The target is a GAF domain-containing protein from Massilia.

Target sequence: MSLSEIIATDQLQSRPRTRTGNPDIGAMPRPVPQEGVTLREALRARCEEALLRSSAQSAGISIFDTDDLDQLTWVATAGVLAPYEGRRFPRSDSPCGLCFSYRSTQLFQRPHQYFRWMAENRVVIEEALVAPLIGQFGAFYGTIWVMSHDDPGIHFDLDDADTLADLSRGLASIIRLNNNAPDQDKRVR

Starting minibinder sequence: MEKLSEEELFELLKEKLLKNPKLQRRFIVQGGDNIEDFREFIGEENIEEFEEISEPLIDYLIDEFLR

Computed backbone of the complex, before any changes:
Amino acid sequence: MSLSEIIATDQLQSRPRTRTGNPDIGAMPRPVPQEGVTLREALRARCEEALLRSSAQSAGISIFDTDDLDQLTWVATAGVLAPYEGRRFPRSDSPCGLCFSYRSTQLFQRPHQYFRWMAENRVVIEEALVAPLIGQFGAFYGTIWVMSHDDPGIHFDLDDADTLADLSRGLASIIRLNNNAPDQDKRVR
Amino acid sequence: MEKLSEEELFELLKEKLLKNPKLQRRFIVQGGDNIEDFREFIGEENIEEFEEISEPLIDYLIDEFLR
């Protein structure tokens, strides 16, 4: 399986927007660490909102190491991939690493057929939509993503990309502040 | 240091970052959030231009060295 066979990003522009209803169900709470929750709890709340506002079966947030761009961690996950929270993997062997390389939202079909760690860990993914977490001056902190696993009827579209963009708002700042916090607050396990 | 154009500052920082791979990688993940690492190189007169060129310079570095 070649890389070009799993990248479906160009399909976002041509896919019909078939998301059920306007998600005008009121503002959802977005807790932040200064409100007495942990970083992981704040990030997990964003992942849960992603599930509510899409047909995704899982959602997550990846954070890159500040001193080592070769590693990233799924610091928060929700849905089918909730048991994988805290998993670490190589940037170069992941959809998140491609989002980093292209610096833009990317859509993948069956990325587990290309990325070895997904296959080795039995992570089957029908589609993944992965958005960057970029700071005010272009710093790349990580990604926020949604995935489908066993439902070939789920096709992410521009409404989903808009949802991830909305959910990404402020996340780079939250992650940056955690990187500067005392060690107890940095334990996102 | 004299005030530089965006193009002049971009090339100056690019040259310095190419000579220092650790600083280069730190610039990609911290950029303008860690301006103190770069203040010595750019001078007070160029801080606003530094903020303007940070994202294009990060894009360049990723394209050339980290793909």

All structures and outcomes described here come from computational prediction, and none has been measured.

The first trial changes the binder's glutamate 36 to aspartate, serine 54 to alanine and glutamate 55 to serine, and predicted affinity rises sharply. The starting design cannot be placed reliably on the target, whereas the variant forms a hydrogen bond between the backbones of its Ser55, in helix 4, and target Phe137. Ala54 grazes the same residue, while Asp36 in helix 3 has no consistent partner. The changes cannot be credited separately, and all three enter the baseline, the best design so far.

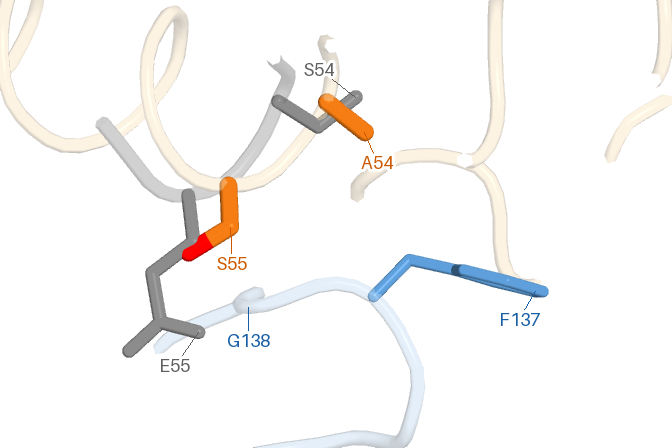
Glutamate 55 to serine and serine 54 to alanine beside target Phe137 and Gly138, with old side chains gray, new ones orange and target residues blue. Here and below, any dashes link polar atoms that lie close in one sampled model; the description keeps to bonds found in a majority of the models.

Changing valine 29 to proline, isoleucine 58 to valine and aspartate 59 to leucine is computed to be highly unfavorable. In the baseline, Val29 rests against target Phe64 and Thr66, Ile58 meets target Gly138 and Ala139, and Asp59 forms a salt bridge with target Arg103. The variant has no dependable binding mode. Proline may distort helix 2, although the other changes could also contribute.

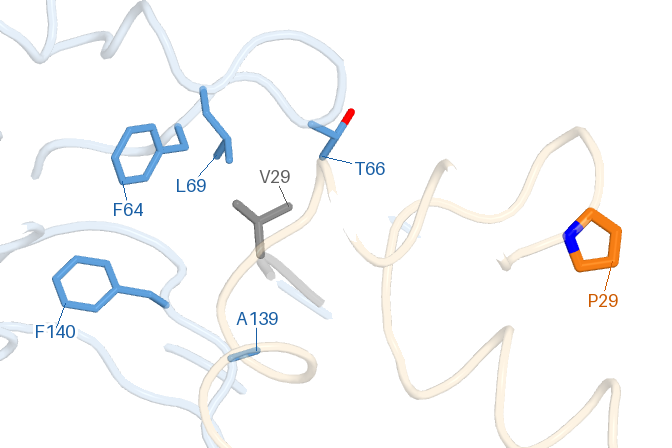
Valine 29 to proline, overlaid on the baseline pose near target Phe64, Thr66 and Leu69.

In trial 3, phenylalanine 65 to alanine makes predicted affinity fall steeply. The ring of Phe65 extends from helix 4 to target Leu69, Arg91 and Phe100. A methyl group probably cannot fill that space, and the binder's placement becomes uncertain.

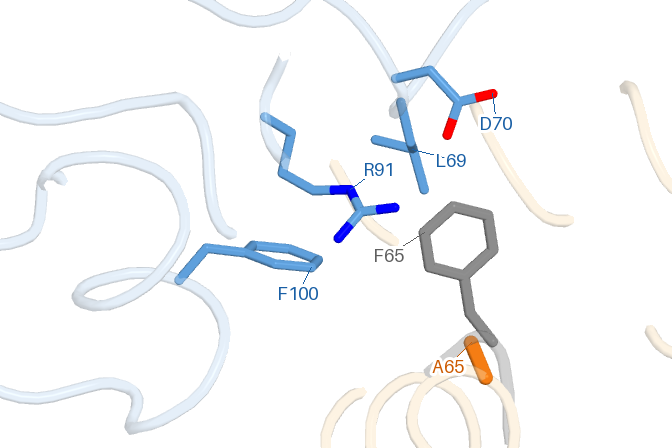
Phenylalanine 65 to alanine, overlaid on the baseline pose near target Leu69, Arg91 and Phe100.

Trial 4 combines arginine 25 to glutamate, arginine 26 to phenylalanine and leucine 66 to glutamine, with a large fall in predicted affinity. Beforehand, Arg25 lies against target Leu69, Arg26 brushes target Thr66 and Asp67, and Leu66 covers target Phe100 and Ser101. Afterwards no convincing complex emerges. Removing positive charge beside an acidic target loop could be responsible, as could making position 66 polar.

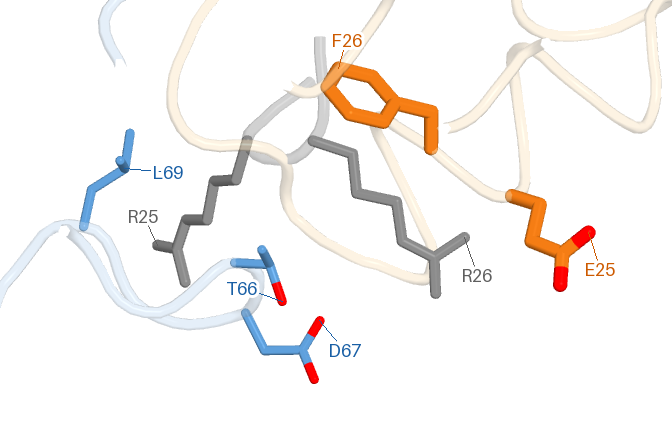
Arginine 25 to glutamate and arginine 26 to phenylalanine, overlaid on the baseline pose near target Thr66, Asp67 and Leu69.

Leucine 9 to methionine, in trial 5, is computed to be strongly unfavorable. Neither side chain at this helix 1 position keeps in touch with the target, so the contacts do not explain the result.

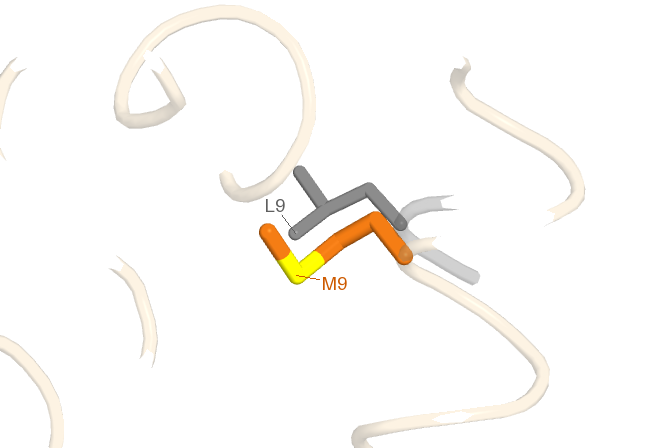
Leucine 9 to methionine, with no target residue near enough to draw.

When trial 6 changes aspartate 59 to serine, predicted affinity falls markedly. Asp59 holds target Arg103 through a salt bridge and a backbone hydrogen bond, whereas Ser59 merely rests against it. Farther along helix 4, Phe65 loses its contacts with target Leu69, Arg91 and Phe100. In this baseline, the polar interactions may therefore help to seat the helix.

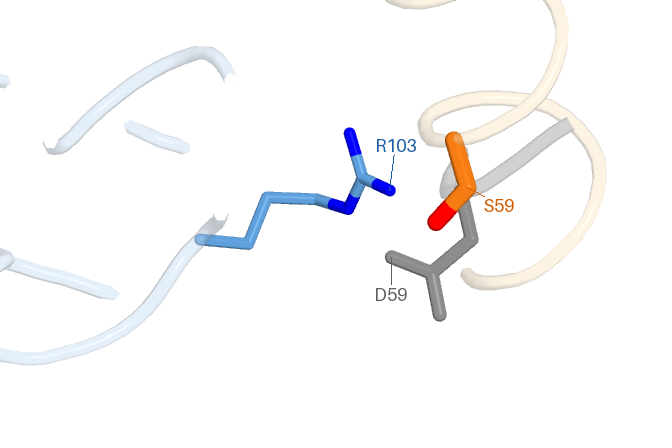
Aspartate 59 to serine beside target Arg103.

Trial 7 changes glutamine 30 to asparagine, and predicted affinity falls far below the baseline. Gln30, in helix 2, only skims target Thr66, Ala139, Tyr141 and Asn179, yet shortening it leaves the binder without a reliable position. The reach of the amide may matter, though such light contacts offer little explanation.

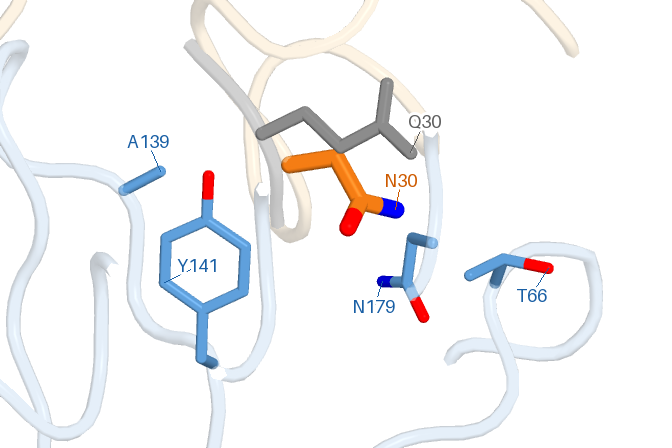
Glutamine 30 to asparagine near target Thr66, Ala139, Tyr141 and Asn179.

The change of arginine 26 to lysine in trial 8 is computed to be very unfavorable. Lysine retains a faint contact with target Thr66 but loses that with Asp67. Elsewhere, binder Asp33 parts from target Arg176 and binder Phe65 from target Leu69, while binder Asp59 loses its backbone hydrogen bond to target Arg103. Some new packing appears along helix 4, suggesting that the interface shifts even though charge is conserved.

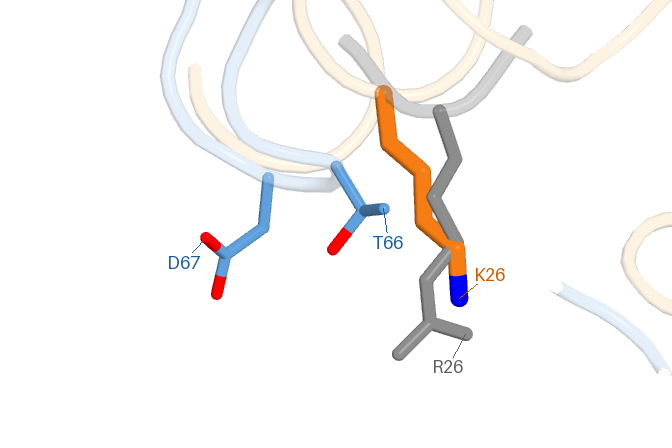
Arginine 26 to lysine beside target Thr66 and Asp67.

With glycine 32 to leucine, in trial 9, predicted affinity rises substantially. Gly32, in a binder loop, scarcely reaches target Phe137, whereas leucine packs against it, plausibly burying more of the aromatic ring. Neighboring Asp33 gains packing and a hydrogen bond with target Asn179. Hydrogen bonds from Asp33 to the target's Phe137 backbone and from binder Asn34 to target Asn180 are lost, apparently at an acceptable cost. Leu32 joins the baseline.

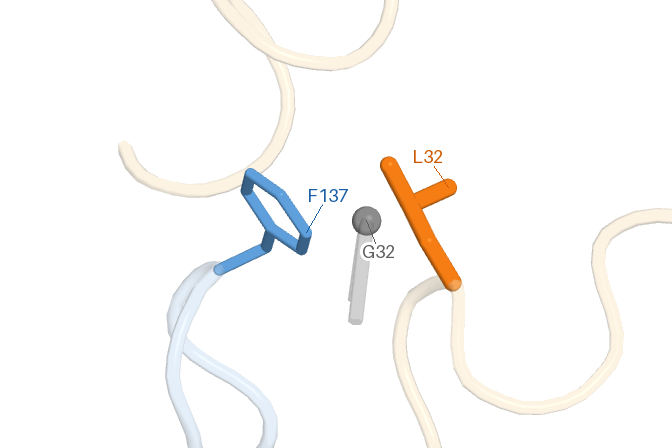
Glycine 32 to leucine beside target Phe137.

Trial 10 brings together arginine 26 to lysine, glutamate 51 to glutamine and aspartate 59 to serine, leaving predicted affinity essentially unchanged. Lys26 still meets target Thr66 but lacks the salt bridge that Arg26 now makes with target Asp67. Gln51 preserves packing with target Phe137, and Ser59 replaces the salt bridge to target Arg103 with a hydrogen bond. Two previously costly changes are thus tolerated here, perhaps because Leu32 steadies the interface. None of the three is carried forward.

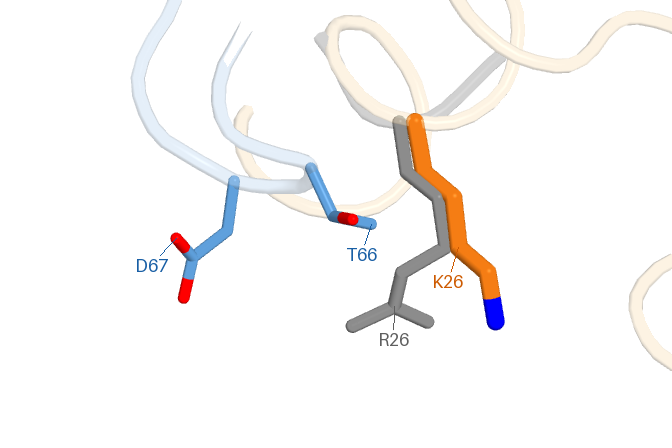
Arginine 26 to lysine, shown with target Thr66 and Asp67.

Asparagine 34 to glutamine, in trial 11, causes a steep fall in predicted affinity. Asn34 makes only glancing contact with target Asn180, but the variant cannot be positioned with confidence. That contact hardly accounts for the loss, and the binder loop may instead need asparagine for its shape.

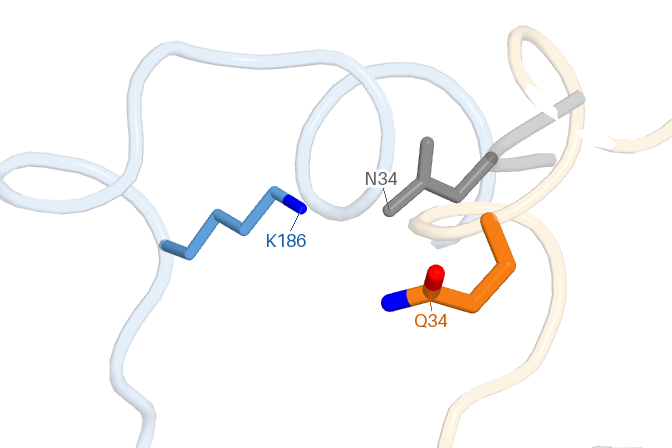
Asparagine 34 to glutamine, overlaid on the baseline pose near target Lys186.

In trial 12, phenylalanine 50 to leucine, isoleucine 53 to valine and leucine 66 to serine are together computed to be unfavorable. Ser66 hydrogen-bonds to target Ser101 but gives up leucine's packing against target Phe100. Among other rearrangements, binder Arg26 loses its salt bridge with target Asp67, while binder Asp33 gains one with target Arg176. Positions 50 and 53 have no persistent target contact before or after, so the cost could reflect poorer packing within the binder as well as the lost hydrophobic contact.

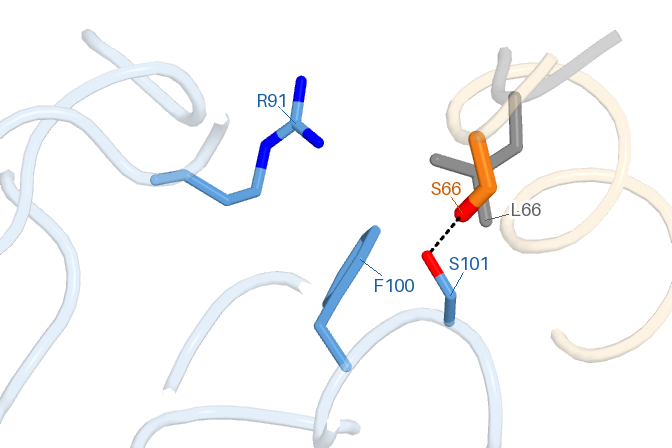
Leucine 66 to serine near target Arg91, Phe100 and Ser101.

Trial 13 changes glutamate 51 to glutamine alone, and predicted affinity holds steady. Both side chains lie against target Phe137, which suggests that their shared shape matters more than charge. The baseline keeps Glu51.

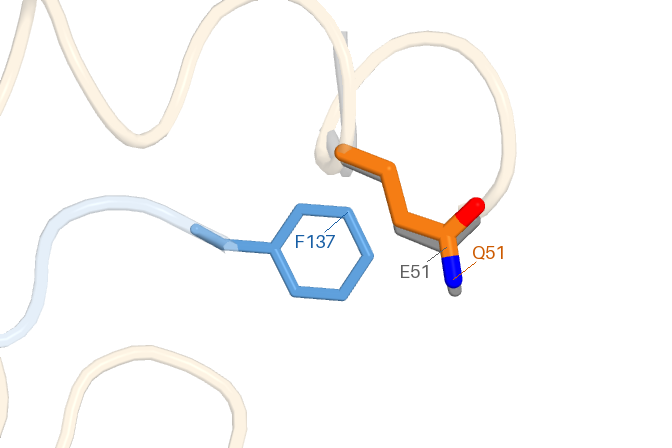
Glutamate 51 to glutamine beside target Phe137.

Aspartate 59 to serine, made alone in trial 14, is computed to be roughly neutral and is not retained. Serine keeps the backbone hydrogen bond to target Arg103 and adds a hydrogen bond in place of the salt bridge. This variant differs from that of trial 6 only by Leu32, so better packing at target Phe137 appears to make the salt bridge dispensable.

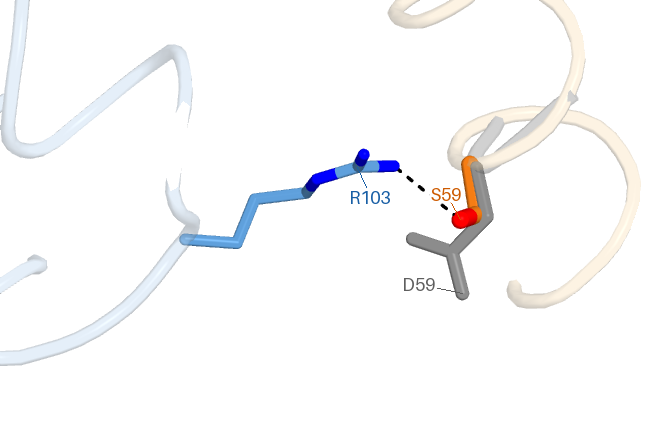
Aspartate 59 to serine, shown with target Arg103.

Trial 15 changes glutamine 30 to serine, leucine 32 to phenylalanine and isoleucine 62 to valine, and predicted affinity falls sharply. Locally, little seems lost: Ser30 makes a backbone hydrogen bond to target Tyr141, Phe32 meets target Phe137, and Val62 still touches target Phe100 and Arg103. However, binder Val29 separates from target Phe64, and binder Asp33 loses its hold on target Asn179. The altered side-chain sizes may displace helix 2 and the following loop, but no single change can be blamed.

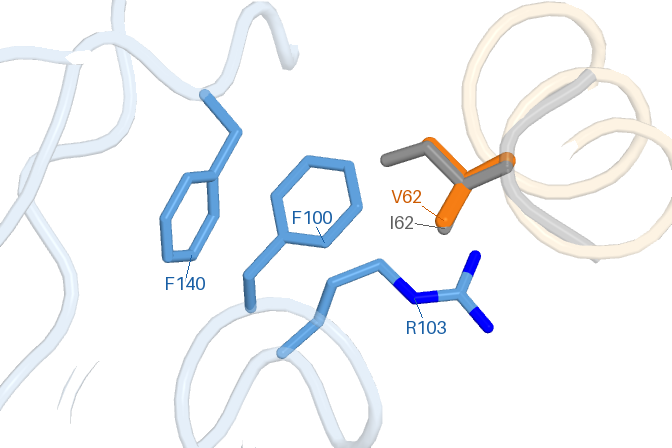
Isoleucine 62 to valine near target Phe100, Arg103 and Phe140.

The best design overall comes from trial 9 and carries glycine 32 to leucine, glutamate 36 to aspartate, serine 54 to alanine and glutamate 55 to serine. Its interface is modelled with confidence, and its predicted affinity is far above that of the starting design.

Final sequence: MEKLSEEELFELLKEKLLKNPKLQRRFIVQGLDNIDDFREFIGEENIEEFEEIASPLIDYLIDEFLR

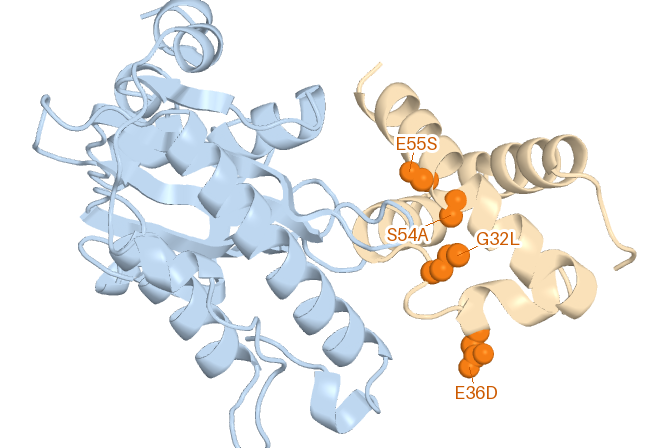
The final complex, with the target pale blue, the binder pale orange and side chains that differ from the start as orange spheres.

Against this target, the predictions favor a binder that surrounds target Phe137, with leucine at binder position 32, glutamate or glutamine at 51, and a backbone hydrogen bond from 55. The small residues Ala54 and Ser55 suit this arrangement, although they are tested only together with Asp36. Hydrophobic side chains carry much of the remaining interface: binder Ile28 and Val29 cover target Phe64, Thr66, Leu69 and Phe100, while binder Ile62, Phe65 and Leu66 span the target surface around Leu69, Arg91 and Phe100.

The favored polar contacts pair binder Arg26 with target Asp67, binder Asp33 with target Tyr141 and Asn179, and binder Asp59 and Asp63 with target Arg103. With Leu32 present, the salt bridges at 26 and 59 appear replaceable. The predictions argue against removing the ring at 65, and against even the conservative changes tried at Leu9, Gln30 and Asn34. On the less certain evidence of combined changes, they also disfavor proline in helix 2, loss of that helix's positive charges and a polar residue at 66.